User: The target is a bacterial ester cyclase, with this sequence: MVDDVEHDVVGYPTGPLRGKTAARGFYDALFADLSGEKVTTLRRYYGPDFVVDESLWEGTAPGAPFGIPGHGRNLSFRLLHVFEMAPDGQIKRENVWLDFASILQQLNAPQTN

My starting minibinder is: GIEVKEKAEKKGTEIDILATLTDDDGDVYVFESVFRLPSPDDTDPDNAKIAEIKAYKNGVPVDPNEIAPIYPIFLTVLQMALADVLGYSRYFF

Structure prediction before any mutation:
């Protein structure tokens, strides 16, 4: 990543984050709430200055990802990333679209015995 | 568009990446790359240093810098392959 990297999680309350420190802080906070993560690439497209990646995230939510109590539940959702690349191939912008409706439905579902 | 196949293998501090890019005309570009990490436990792609790049067009050695527009696409493939082999891509959010 470049020093002034932009991290844009669409719909995140703070808006886009700038700089490696802010981006790493976001990752650290989020993954403190998640466990057992496995990411499977579904489709990936490469350009000269971009990458588009569609992936499946699977894991559990022992904490409160995105402020939503996870209760240790299984969580599975699709991600879409648009990476913008500097000329040397470093990531200068990470734009991510989450299936928030699916995340909310899974984490807010009534518990069963 | 460009068809991409890649394979990456980590051997301690060395990462070997083989990328095959095929264009619409059927020309095949092969890139053999070697990277070195500061330690075998480093998972940050930004710490990988390029040690070698060899390029071939249809089996014939070529200068990687002379095969525009393919070389910039190869660099994006490289960045993703490094992230994948280091397990860093599981943290893309």
């Amino acid at each position: 990543m470049v020093d002034d990297v932009e991290h844009d999680v669409v719909g995140y309350p703070t808006g886009p984050l700038r700089g490696k420190t802010a981006a790493r802080g976001f990752y650290d906070a989020l993954f403190a709430d998640l466990s057992g993560e496995k990411v499977t690439t579904l489709r990936r497209y490469y350009g000269p200055d971009f990458v588009v990646d569609e992936s499946l995230w699977e894991g559990t939510a022992p904490g409160a990802p995105f402020g939503i109590p996870g209760h240790g539940r299984n969580l599975s959702f699709r991600l879409l990333h648009v990476f913008e690349m500097a000329p040397d191939g470093q990531i200068k912008r990470e734009n991510v679209w989450l299936d928030f409706a699916s995340i909310l439905q899974q984490l807010n579902a009534p518990q069963t015995n | 568009g460009i068809e991409v196949k890649e394979k990456a293998e980590k051997k301690g501090t060395e990462i070997d990446i083989l990328a095959t890019l095929t264009d619409d005309d059927g020309d095949v570009y092969v890139f053999e790359s070697v990277f070195r990490l500061p330690s075998p436990d480093d998972t940050d792609p930004d710490n990988a240093k390029i040690a070698e790049i060899k390029a071939y067009k249809n089996g014939v050695p070529v200068d990687p810098n002379e095969i525009a527009p393919i070389y910039p696409i190869f660099l994006t493939v490289l960045q993703m392959a490094l992230a994948d082999v280091l397990g860093y891509s599981r943290y893309f959010f």

Where does it sit?

Model: The binder's first helix lies across target Y46, G47, P48 and M85. Its tail reaches a largely aromatic patch around target F31, and an acidic loop faces target K20 and R24. All structures and outcomes here are computed, and none has been checked by experiment.

User: Call the best design so far the parent. If P69→E, P72→R and T76→N were the only differences, would binding stay the same?

Model: Yes, it is predicted to stay about the same. In the binder's first helix, R72 and N76 add hydrogen bonds to target P48's backbone, while position 69 makes no lasting contact. Binder D44 loses its salt bridge to target R24, possibly offsetting them.

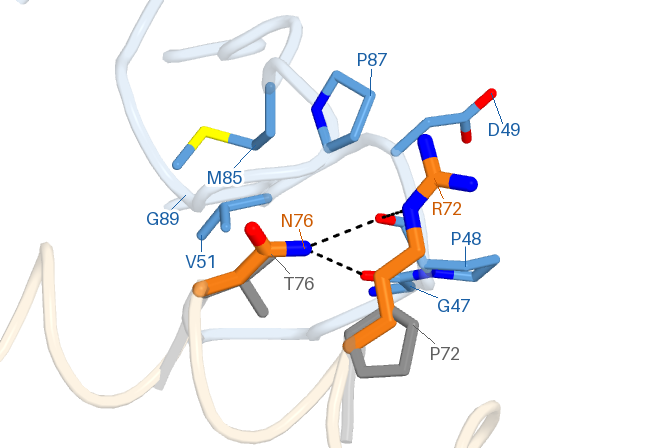
P72→R and T76→N near target G47, P48 and M85, with old side chains gray, new ones orange and target residues blue. Here and below, any dashes link polar atoms that lie close in one sampled model; only those that persist from model to model count as bonds in the text.

User: I need something at least as good as the parent. Does T76→N with Y91→L clear that bar?

Model: Yes, it is expected to match it. Binder N76 again bonds to the target backbone, but L91, in the second helix, gives up tyrosine's packing against target F31, and the pose shifts. The parent stays.

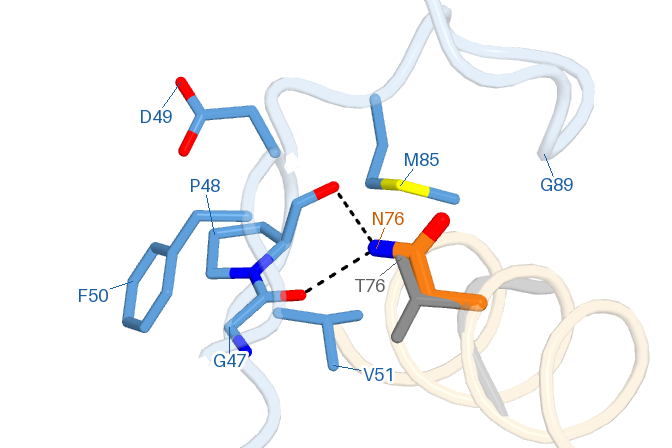
T76→N beside target G47, P48, V51 and M85.

User: Will the F35→N, E52→S, S89→H mutant bind worse?

Model: No, it is predicted to bind better, and becomes the parent. In the binder's second helix, H89 rests against target V39, which serine only grazed. The larger side chain may help, but the two strand swaps could contribute despite lacking steady target contacts.

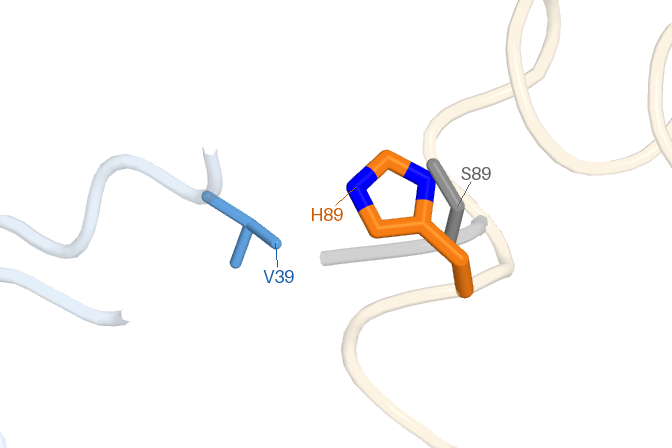
S89→H beside target V39.

User: How do I73→Y, Q79→Y and H89→R compare with this parent?

Model: They probably match it, so they are dropped. Binder Y79 extends its packing to target Q90 and I91, but binder Y73 loses target Y46. Binder R89 pairs with target D53 while approaching the like-charged target R44, so gains and costs may cancel.

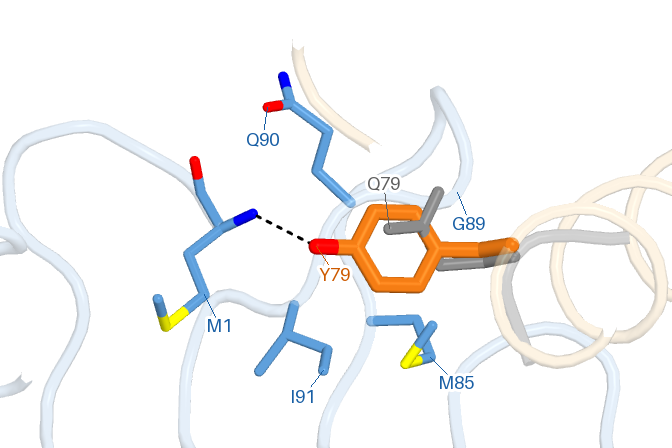
Q79→Y among target M1, M85, Q90 and I91.

User: With only P72→L and Y88→G changed, would binding remain the same?

Model: Yes, modelled binding is about level. Binder L72 covers target P48 as proline did, and glycine removes a second-helix ring that merely brushed target M1.

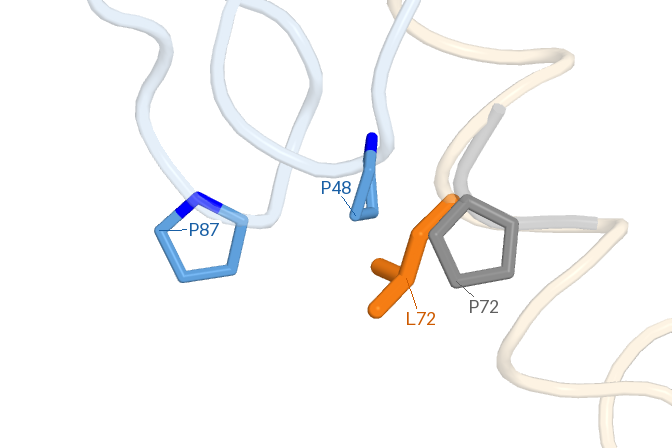
P72→L beside target P48 and P87.

User: Is L75→E, D84→A, F92→W at least as good as the parent?

Model: No, it is predicted to fall far short. In the binder's first helix, A84 loses the salt bridge to target R44, and E75 finds no partner. Binder W92 adds packing against target H81 and F83. The lost charge pair is a plausible cause, though it isn't isolated.

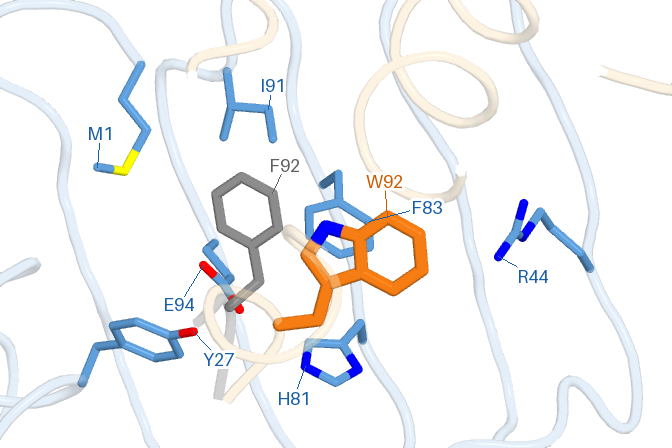
F92→W near target H81, F83 and I91.

User: Will L75→F with F93→W bind worse?

Model: No, about equally in the prediction. Binder F75 reaches target D88, and the terminal W93 keeps phenylalanine's packing against target Y27, F31 and W57, adding F66 and L98. That patch seems to accept a larger ring without rewarding it.

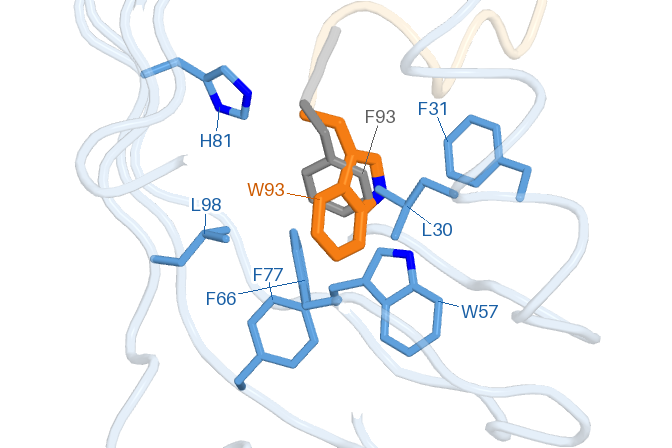
F93→W among target F31, W57, F66 and L98.

User: Evaluate M80→A with F93→E against the parent.

Model: It probably underperforms by a wide margin. Binder M80, in the first helix, spanned target R44, Y46, V51, F83 and I91, whereas alanine hardly reaches the first of these. Binder E93 retains only target Y27. Both swaps strip away hydrophobic packing, which likely explains the drop.

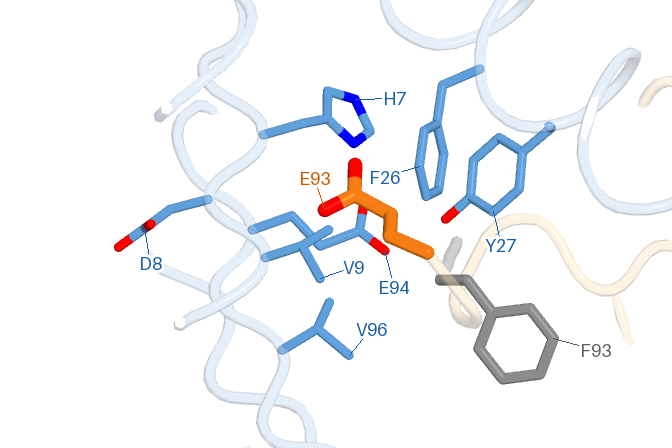
F93→E near target H7, Y27 and E94.

User: If P72→R and T76→N were the only differences, would binding be unchanged?

Model: No, it is predicted to increase, and this mutant becomes the parent. Binder R72 hydrogen-bonds to the backbone of target P48 and M85, which proline cannot do. Binder N76 keeps threonine's bond to target G47 and adds P48. These donors appear to suit the exposed backbone. Their earlier tie came on another parent and alongside P69→E, so context may matter.

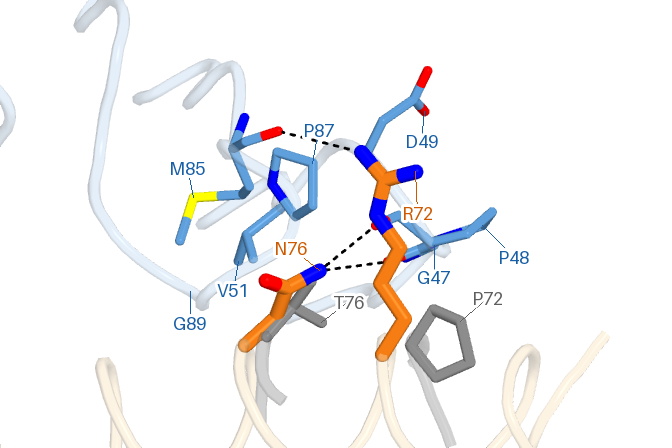
P72→R and T76→N near target G47, P48, M85 and P87.

User: Does E6→P, P69→E, Y91→L meet the new parent's standard?

Model: Yes, it is computed to match it, without replacing it. Binder positions 6, in the first strand, and 69 hold no steady target contact before or after. Binder L91 loses tyrosine's packing against target Y27, apparently at little cost.

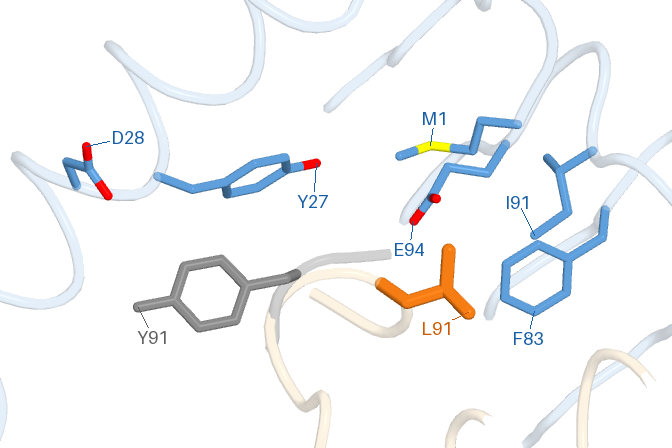
Y91→L near target Y27 and E94.

User: Is D46→L, R72→L, Q79→Y going to bind worse?

Model: Yes, far worse by prediction. In the binder's loop, L46 cannot keep aspartate's bonds to target M1 and R24, and binder D44's salt bridge also goes. Binder L72 forfeits arginine's hydrogen bonds, while Y79 adds target I91. Packing seems a poor substitute for these polar links.

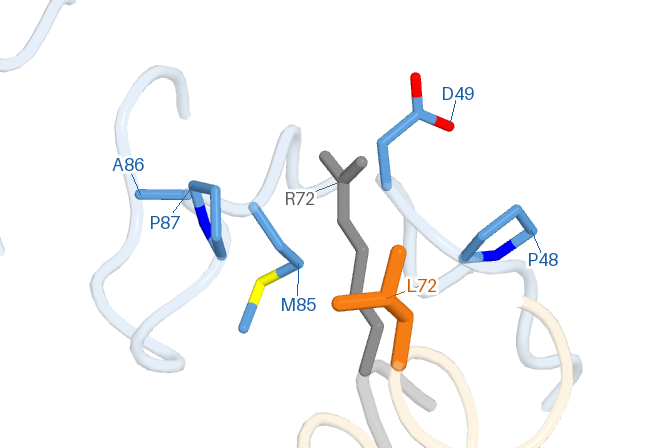
R72→L beside target P48, M85 and P87.

User: How does R90→E with F93→L compare?

Model: It probably matches the parent. In the binder's second helix, E90 loses the salt bridge to target E37 but contacts target Y27 and F31. Binder L93 nestles against target L30, F31, W57 and F77, suggesting an aliphatic side chain can serve here.

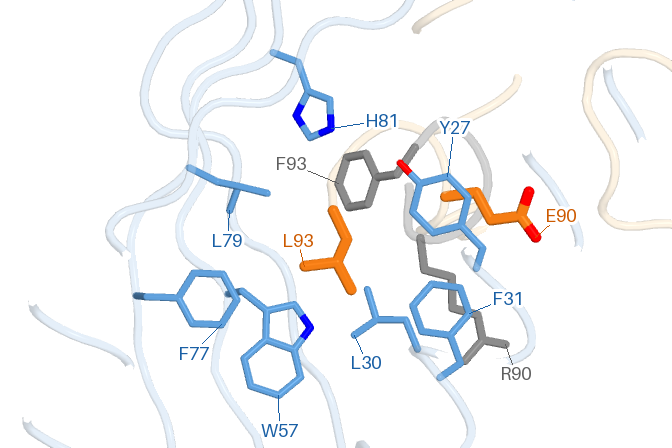
R90→E and F93→L near target Y27, F31 and W57, with the old binder laid onto the new pose.

User: Would binding hold steady with just D46→P and R90→A?

Model: No, it is expected to decrease. Binder P46 lets go of target M1 and R24, and binder A90 loses target E37. Since the previous mutant tolerated losing that E37 pairing, the loop swap is the likelier cause.

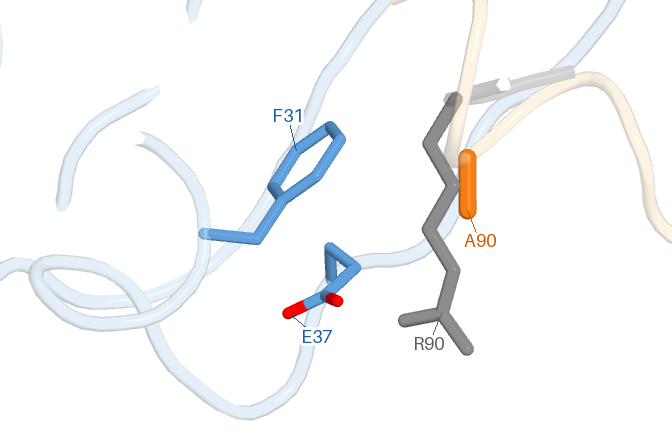
R90→A beside target F31 and E37.

User: Does D44→Q, L75→M, F92→S reach the parent's level?

Model: No, its predicted binding falls short. Binder Q44 lacks the charge to pair with target R24, and binder S92 loses the ring that lay against target F83 and I91. Either could matter. Binder M75 still touches target D88.

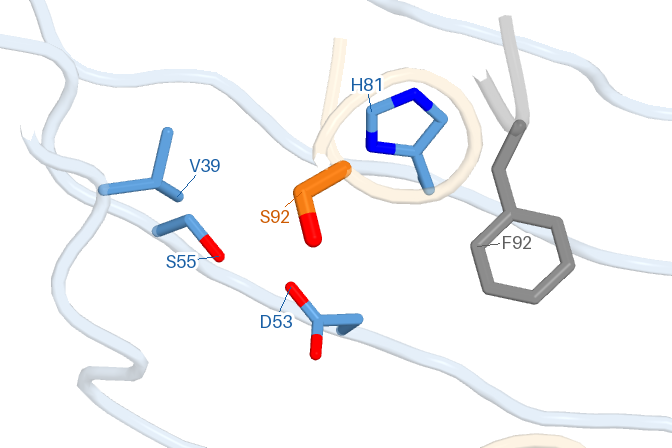
F92→S near target D53 and H81, with the old binder laid onto the new pose.

User: Will M80→D, H89→Y, F93→H bind worse?

Model: Yes, it is predicted to be far worse. No reliable placement emerges, so contacts cannot explain it. Putting a charge where binder M80 met hydrophobic target residues is one plausible problem.

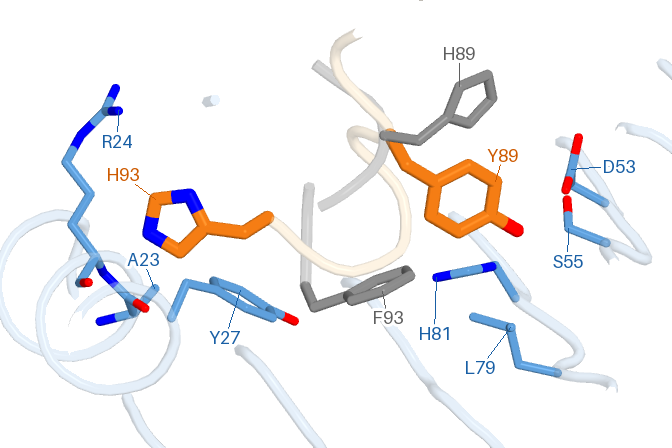
H89→Y and F93→H near target Y27, D53 and H81, with the mutant laid onto the parent's pose.

User: Assess D46→L, Q79→Y and R90→Y against the parent.

Model: This mutant probably underperforms it greatly. Binder Y79 trades target M85 for I91, and binder Y90 loses target F31 and E37. The binder's loop again loses its salt bridges to target R24, a likely contributor.

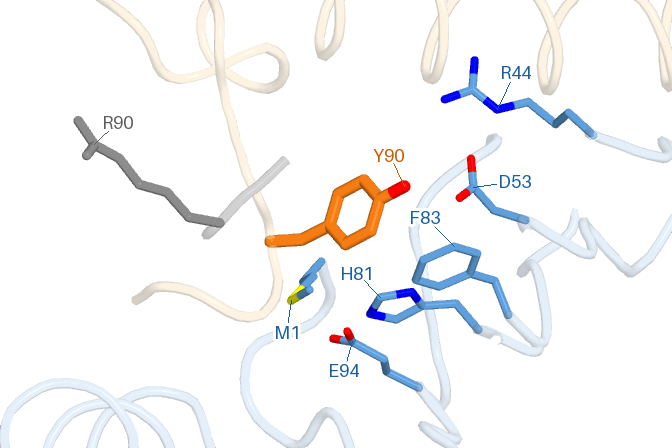
R90→Y with target R44, D53 and H81, the old binder laid onto the new pose.

User: Which design comes out best?

Model: The one carrying F35→N, E52→S, P72→R, T76→N and S89→H. It is predicted to bind far better than the start, with a confidently modelled interface.

Its sequence is: GIEVKEKAEKKGTEIDILATLTDDDGDVYVFESVNRLPSPDDTDPDNAKIASIKAYKNGVPVDPNEIAPIYRIFLNVLQMALADVLGYHRYFF

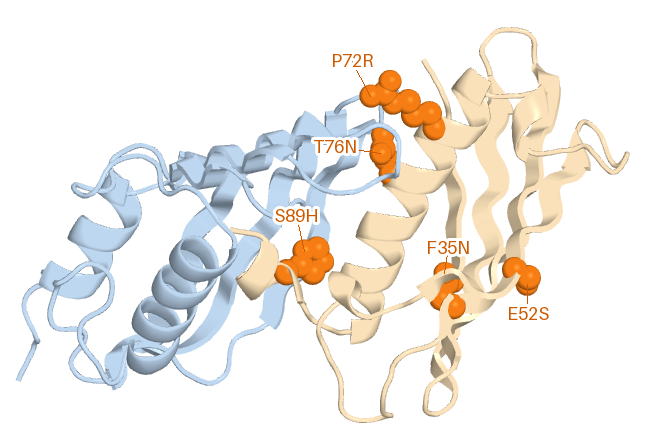
The final complex, target pale blue and binder pale orange, with side chains that differ from the start as orange spheres.

User: What does this target want from a binder?

Model: The swaps came in groups, so individual roles are inferred. In the binder's first helix, the predictions favor hydrogen-bond donors at 72 and 76 for the backbone around target P48, hydrophobic M80 against target Y46 and F83, and acidic D84 opposite target R44. They also favor binder aspartates at 44 and 46 facing target R24.

Toward the binder's tail, they favor H89 against target V39, an aromatic at 92, and a sizeable hydrophobic residue at 93, where phenylalanine, tryptophan and leucine all serve. Binder positions 88 and 91 look permissive. Avoid neutralizing the binder's aspartates at 44, 46 and 84, or putting small or charged residues into its hydrophobic contacts at 80, 92 and 93.